# A nanobody against a Roadblock/LAMTOR2 domain-containing protein

The target is a Roadblock/LAMTOR2 domain-containing protein from Nitrosarchaeum sp.

Target sequence: MISYDEICEVLLRVDPSIRYVGILDGEKITFRKRTGLYSLLNTSENVKSATHALMRWQSRRVFAAKFGMPLYAMAEYKLIKRVTMQLKGNVILLVSMDKDAPHDKIIKKLLKIKEKLSTDT

Starting nanobody, numbered sequentially along the chain: QVQLVESGGGPVEAGGSLRLSCAASGRTSDIGAMAWFRQAPGKEREFLSVLLPEFDLISIADSVKGRFTMSRDPAKITVYLQMNGLKPEDTAVYYCAAVRNNPFRGIFNPSHYDDWGQGTQVTVSS

Modelled complex:
């Protein structure tokens, strides 16, 4: 099984507009950020942000019997865009990107990679 | 089986450029990743770059970012390593390698690669 560190490294290179990739598993966050980028959040804020994203993800599952499982969620801020996906169980993937990032293209690639990550060999 | 053949190595002066090629043949539809590694005398194999063709995704090692680029021929399973600004410390045997099927089993670790070329020597003189 590929490590969370390797997943973050690979996903960071999906597009140059990606700023940060993080994986929350329990209380531990594994992450990579774009080289030379000034961090908008400190370590404590990153954990809090990821925990809130997990809570929102769980809320979206309420209607899964009707709508199917959620595939991704996106929030667009004035300064950045953020995408949330479930990797497995309560493990959450967070990707932040520049405000002008081609998010549809990025999301398609992220979903395709996630599908391959879940394929057992 | 996937067969890999590197070419384009040789002597070059410091500051110069080389373009390495790796042609894949055999069961190329099984390739999940293709990568470049190098091995300097007395050192372990060093990851340089990897292509994940299914995702059109290339990753370059930080140690050579800005000087080396990886690309591919869209018509064939051939990958290239363009090396600019070469230094004597780049002297090594350069290897092409491939992972069969699922690439997400440790793409930065040479021990996880299934098929290897014989290597091509790059020698950078000062």
């Amino acid at each position: 099984m590929i490590s969370y560190d390797e997943i973050c490294e690979v996903l960071l290179r999906v597009d140059p507009s990606i700023r940060y990739v993080g994986i929350l598993d329990g209380e531990k966050i594994t992450f990579r950020k774009r080289t030379g980028l000034y961090s908008l959040l400190n370590t404590s804020e990153n954990v809090k942000s990821a925990t809130h994203a997990l809570m929102r993800w769980q809320s979206r599952r309420v209607f899964a019997a009707k709508f199917g499982m959620p595939l991704y969620a996106m929030a667009e801020y004035k300064l950045i865009k953020r995408v949330t996906m479930q990797l497995k169980g309560n493990v959450i993937l967070l990707v932040s990107m520049d405000k002008d990032a081609p998010h549809d293209k990025i999301i398609k690639k992220l979903l395709k990679i996630k599908e391959k990550l879940s394929t057992d060999t | 089986q996937v067969q890999l053949v590197e070419s384009g190595g040789g002597p070059v002066e410091a500051g110069g450029s080389l373009r390495l090629s790796c042609a894949a043949s055999g069961r190329t539809s099984d390739i999940g990743a293709m990568a470049w590694f190098r091995q300097a005398p007395g050192k372990e194999r060093e990851f340089l770059s990897v292509l994940l063709p299914e995702f059109d995704l290339i990753s370059i090692a930080d140690s050579v970012k800005g000087r080396f680029t990886m690309s591919r021929d869209p018509a064939k399973i051939t990958v290239y390593l363009q090396m600019n600004g070469l230094k004597p410390e780049d002297t090594a045997v350069y290897y092409c390698a491939a992972v069969r099927n699922n690439p997400f089993r440790g793409i930065f670790n040479p021990s996880h690669y299934d098929d290897w070329g014989q290597g091509t020597q790059v020698t950078v003189s000062s």

Nothing here was measured: all structures and effects on binding are computed predictions.

## CDR2 and CDR3 side chains

The first step, E54→M + F104→L, is predicted to be deleterious, and the starting design remains the running best. In CDR2, E54 forms a salt bridge with target K116 and a backbone hydrogen bond to K112, while F104 in CDR3 packs against target I2, I113, K116 and L117. The variant cannot be placed reliably on the target. Either the lost charge or the smaller hydrophobic side chain could be responsible.

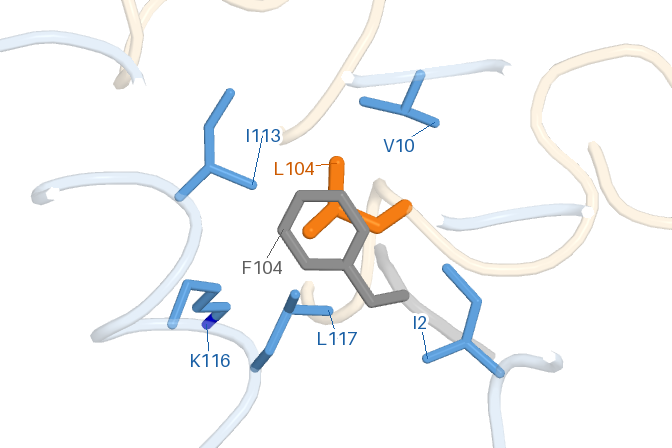
F104→L beside target I2, V10, I113, K116 and L117, with the old side chain gray, the new one orange and target residues blue. Only one of the repeated predictions is pictured each time, with dashes for its possible hydrogen bonds; a bond that most other predictions lack is treated as absent in the text.

F55→Y + F108→R is predicted to be deleterious and is dropped. F55 lies against target K112, I113 and K116, and F108 against E6 and E9. Arginine might seem suited to those glutamates, but no dependable binding mode emerges, and its effect cannot be separated from that of the added hydroxyl at 55.

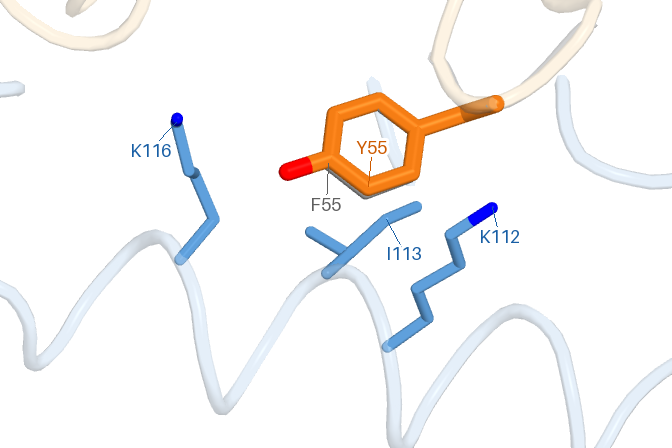
F55→Y, laid onto the earlier design's pose, with target K112, I113 and K116.

V99→L, in CDR3, is predicted to be beneficial and enters the running best. Neither valine nor leucine touches the target consistently, so the contacts do not explain the gain.

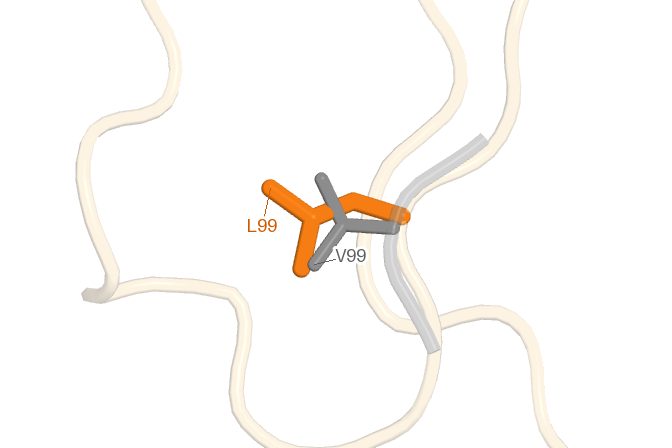
V99→L, with no target residue close enough to be drawn.

The prediction for D56→S + F108→R is deleterious, and neither change is kept. D56 only grazes target K109, whereas F108 rests on E6, E9 and V10. The modelled complex is again uncertain. Arginine at 108 is common to both unfavorable pairs, which casts suspicion on it without isolating it.

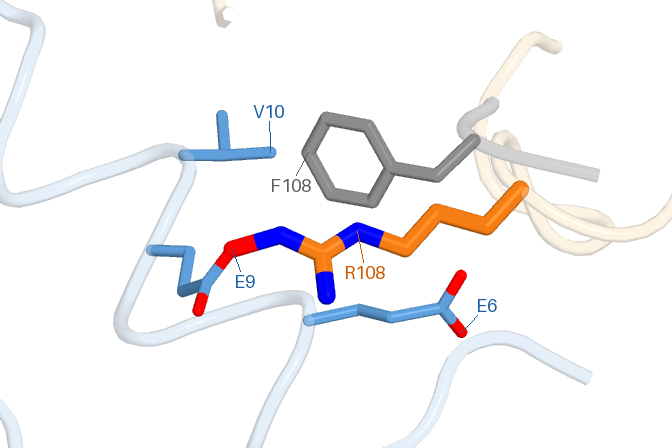
F108→R with target E6, E9 and V10.

I107→L is predicted to be neutral, so isoleucine stays. Leucine gives up the packing against target V10 but preserves the hydrogen bond to E6. That bond comes from the binder's backbone, which may explain the tolerance.

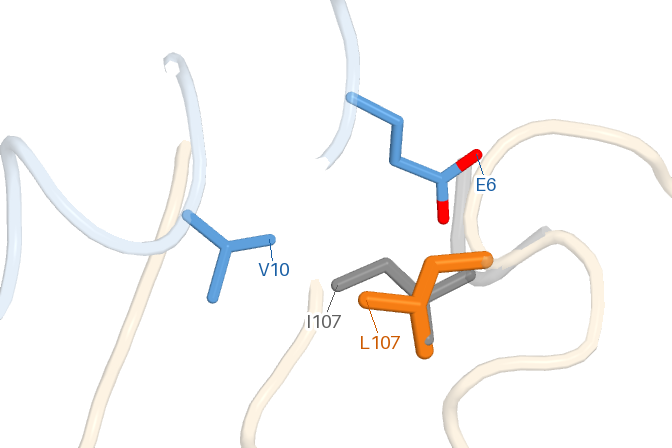
I107→L with target E6 and V10.

N102→D + F108→Q is predicted to be strongly deleterious and is discarded. N102 packs against target K116 and hydrogen-bonds to the backbone of K116 and T119. Aspartate cannot donate hydrogen bonds as the amide does, and glutamine removes the ring lying over target E6, E9 and V10. Both are plausible costs, though the variant has no trustworthy pose in which to check them.

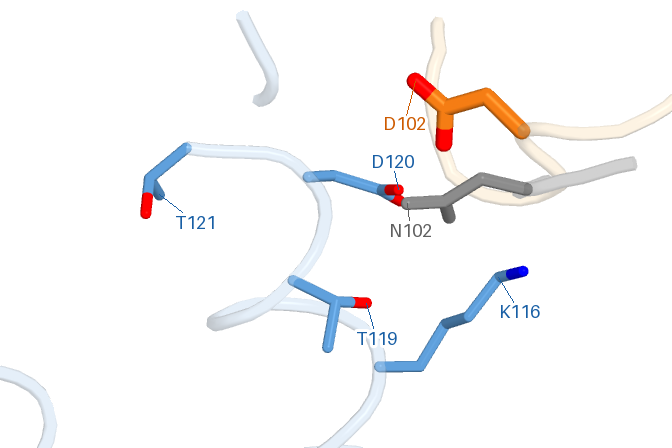
N102→D with target K116, T119, D120 and T121.

## Around the target helix from E6 to V14

For L57→F + P103→R, the predicted effect is strongly deleterious, leaving the running best unchanged. L57 in CDR2 sits against target R13 and V14, and P103 only brushes K116. No clear placement is found for the variant. Proline may help shape CDR3, so this pair need not count against a ring at 57.

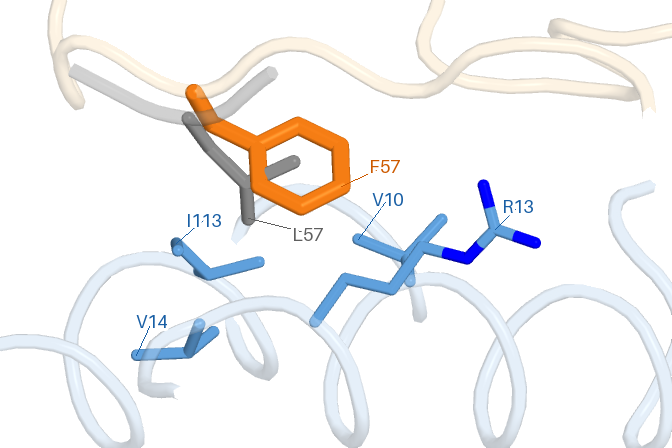
L57→F with target V10, R13, V14 and I113.

L57→W + F108→Y is predicted to be strongly beneficial, and both changes are carried forward. Where leucine met target R13 and V14, tryptophan spreads over E9, V10 and R13 and hydrogen-bonds to the backbone of V10. Tyrosine still packs against target E9 and adds a hydrogen bond to it. The binder shifts, bringing L52 and F55 onto target V10 and giving up the salt bridge from framework D62 to target R13. Rings bearing a hydrogen-bond donor seem to suit this partly charged helix, although neither change can be credited alone.

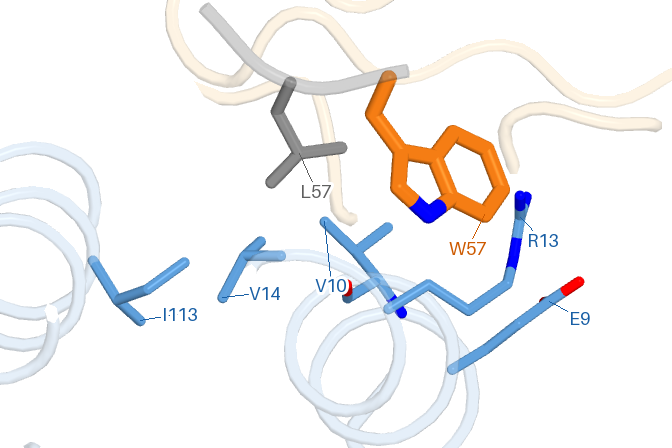
L57→W with target E9, V10, R13, V14 and I113.

On its own, F55→A is predicted to be strongly deleterious, and phenylalanine is retained. The ring now packs against target V10, K112 and I113, a surface that a methyl group is probably too small to cover. Without it, the model finds no convincing complex.

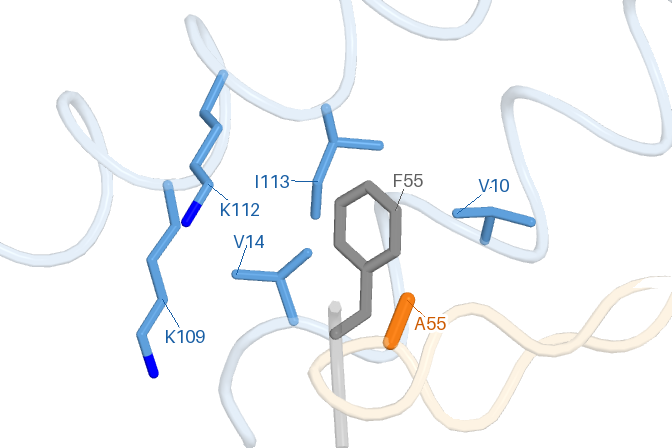
F55→A with target V10, V14, K109, K112 and I113.

The step W57→Y + I107→H is predicted to be deleterious and is not adopted. Tyrosine covers the same target residues as tryptophan but hydrogen-bonds to E9 instead of the V10 backbone. Isoleucine packs against target E6 and bonds to it through the backbone, while histidine also bonds to E6 but packs against I2. As the binder moves, E54 loses its salt bridge to target K116 and L52 leaves V10. With contacts gained as well as lost, the cause is unclear.

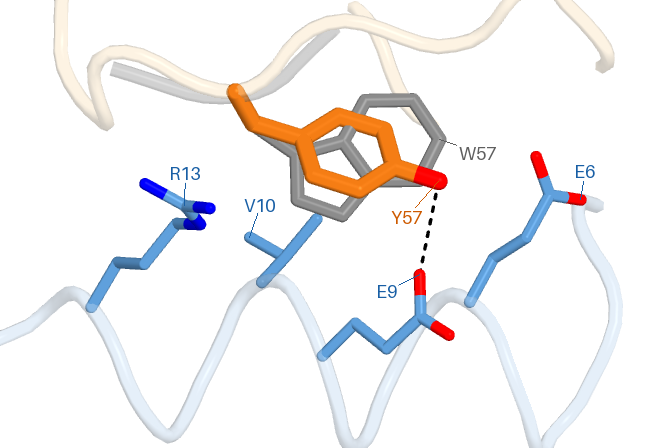
W57→Y, with the old binder laid onto the new pose, beside target E6, E9, V10 and R13.

A strongly deleterious effect is predicted for R105→T + Y108→W, so the running best stands. Arginine and threonine at 105 both touch the target only lightly. At 108, tyrosine's hydrogen bond and packing with target E9 give way to tryptophan packing against M1 and I2. The binder shifts, and E54 again loses its salt bridge. The bulkier ring may fit poorly beside the helix, but the threonine could also contribute.

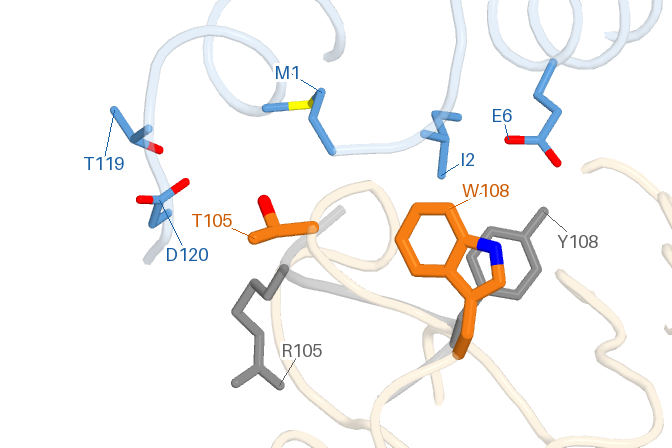
R105→T + Y108→W, with the old binder laid onto the new pose, beside target M1, I2, E6, T119 and D120.

S59→R + H112→R is predicted to be beneficial and becomes the running best. Serine 59 in CDR2 only skims target R13, whereas arginine forms a salt bridge with E6. The binder's residue 112, in CDR3, goes from no stable contact to a light touch on target T121. In the shifted pose, W57 reaches target E6 and hydrogen-bonds to E9, and the D56 backbone bonds to target R13. These contacts also appear in the preceding, unfavorable variant, so the salt bridge is the more likely explanation, though it is not isolated.

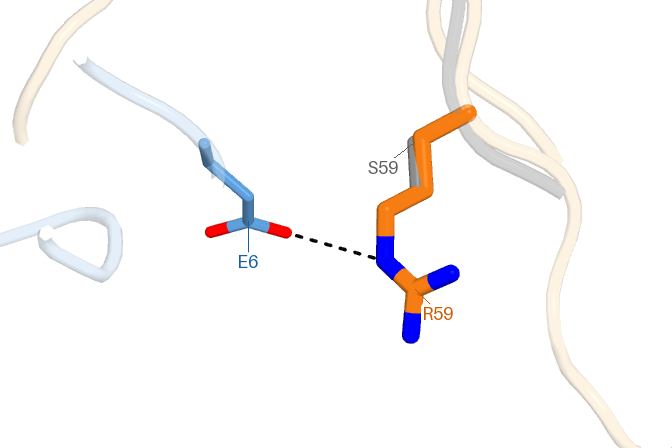
S59→R, with the old binder laid onto the new pose, beside target E6.

Restoring the starting residues with R59→S + Y108→F is predicted to be strongly deleterious, and the step is rejected. Both side chains now engage target E6, R59 through its salt bridge and Y108 through packing and a hydrogen bond. Removing the charge and the hydroxyl together leaves the pose unresolved, which suggests that polar pairing with this glutamate matters.

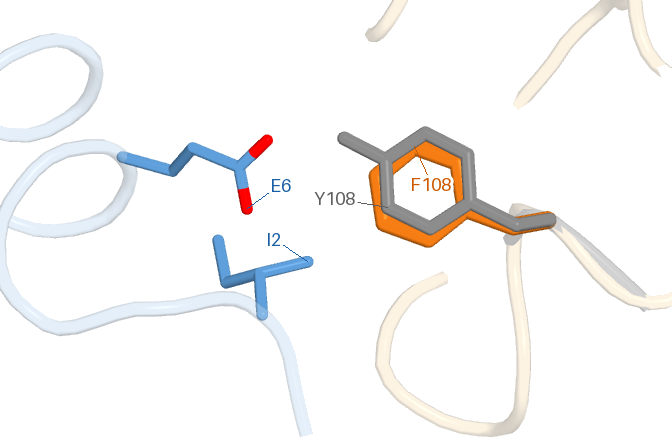
Y108→F, laid onto the earlier design's pose, with target I2 and E6.

W57→Y + R59→Y is also predicted to be strongly deleterious and is set aside. Tyrosine 57 preserves the hydrogen bond to target E9 and the packing against E9, V10 and R13, but lacks tryptophan's reach to E6. Tyrosine 59 offers only a glancing contact in place of the salt bridge. A looser hold on target E6 is therefore a plausible cause.

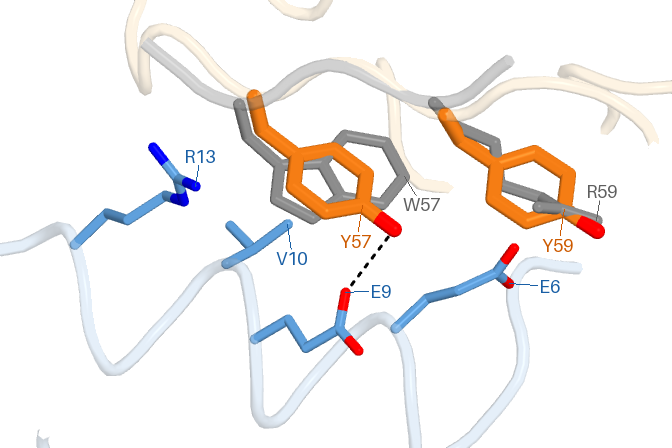
W57→Y + R59→Y with target E6, E9, V10 and R13.

## The target's termini and the adjoining surface

The pair F104→L + R112→Y is predicted to be deleterious and is not carried forward. F104 packs against target I2, V10, I113, K116 and L117, and its backbone hydrogen-bonds to that of I2. Leucine keeps the hydrophobic partners but loses K116 and the backbone bond, while neighboring N102 loses its bonds to target K116 and T121. Tyrosine 112 gives up only a faint contact with target T121, so poorer filling at 104 seems the likelier cause.

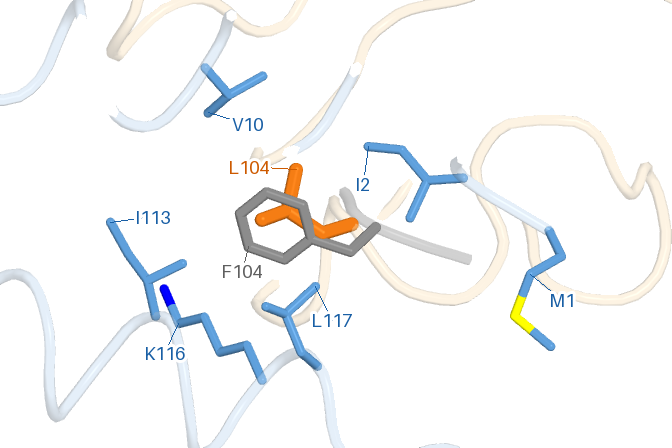
F104→L with target M1, I2, V10, I113, K116 and L117.

The single change N102→I is predicted to be strongly deleterious, so asparagine remains. Its amide hydrogen-bonds to the backbone of target K116 and T121, and it packs against both. Isoleucine has no polar side-chain group and merely brushes K116. F104 also loses its backbone bond to target I2, suggesting that N102 helps seat this part of CDR3.

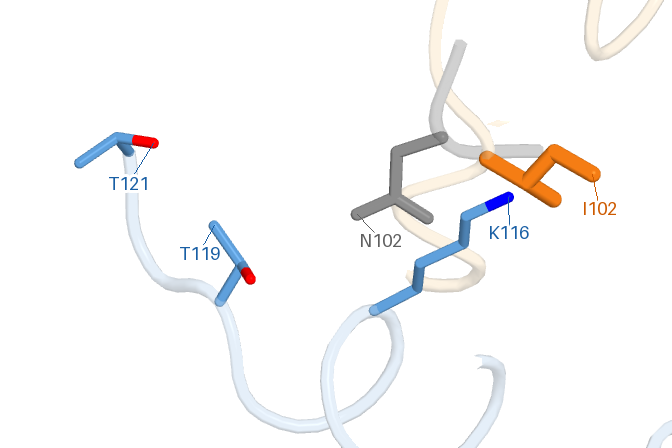
N102→I with target K116, T119 and T121.

For N102→T + R105→T, the prediction is again strongly deleterious, and the running best is kept. Although polar, threonine 102 reproduces none of asparagine's hydrogen bonds and scarcely meets target K116. R105 by now packs against target M1, T119 and D120 and bonds to the backbone of L117 and T119, whereas threonine retains only the packing with D120. The target's C-terminal backbone appears to need donors with more reach.

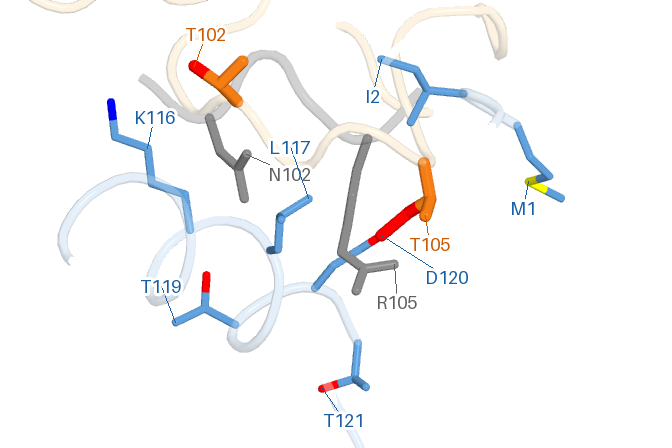
N102→T + R105→T with target M1, I2, K116, L117, T119, D120 and T121.

F55→R is predicted to be strongly deleterious and is discarded. Phenylalanine lies on target V10, V14 and I113, with a backbone hydrogen bond to R13. Arginine would bring a charge onto this hydrophobic patch, close to the target's own arginine, and it yields no reliable complex. Together with the alanine result, this suggests that the position needs nonpolar bulk.

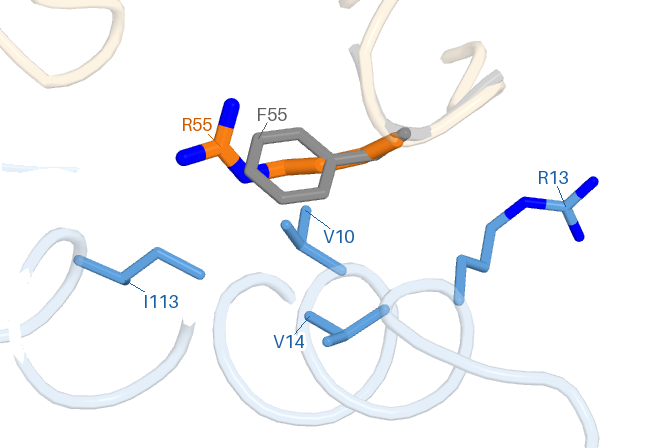
F55→R, laid onto the earlier design's pose, with target V10, R13, V14 and I113.

## What the target wants from a binder

The best design overall carries L57→W + S59→R + V99→L + F108→Y + H112→R. Its interface is modelled with confidence, and it is predicted to be a large improvement on the start.

Final sequence: QVQLVESGGGPVEAGGSLRLSCAASGRTSDIGAMAWFRQAPGKEREFLSVLLPEFDWIRIADSVKGRFTMSRDPAKITVYLQMNGLKPEDTAVYYCAALRNNPFRGIYNPSRYDDWGQGTQVTVSS

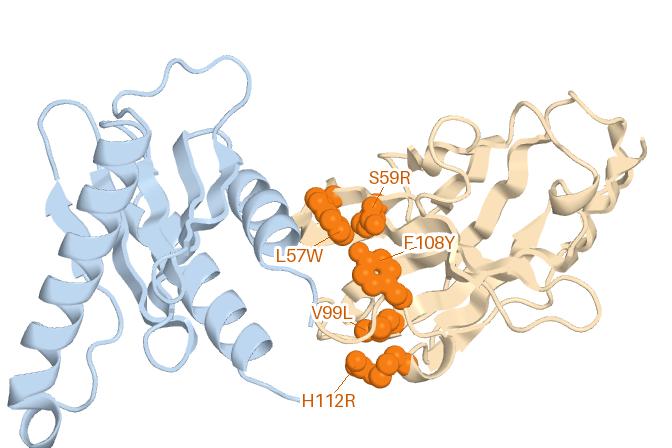
The whole final complex, with the target pale blue, the binder pale orange and side chains that differ from the start as orange spheres.

The predictions favor phenylalanine at binder positions 55 and 104, covering the hydrophobic surface formed by target I2, V10, V14, I113 and L117. Along the helix bearing target E6, E9 and R13, they favor packing combined with polar pairing. W57 lies across the helix and bonds to E9, R59 and Y108 engage E6, and D56 forms a salt bridge with R13. At the target's C-terminal end, they favor side chains able to donate hydrogen bonds to its backbone, here N102 and R105. Position 107 tolerates leucine where tested, and L99 is favored for reasons the contacts do not reveal.

The clearest choices to avoid are alanine or arginine at 55 and isoleucine at 102, each predicted to be strongly deleterious alone. Paired changes also argue, less directly, against tyrosine at 57, loss of the charge at 59, aspartate or threonine at 102, leucine at 104, threonine at 105, and arginine, glutamine or tryptophan at 108.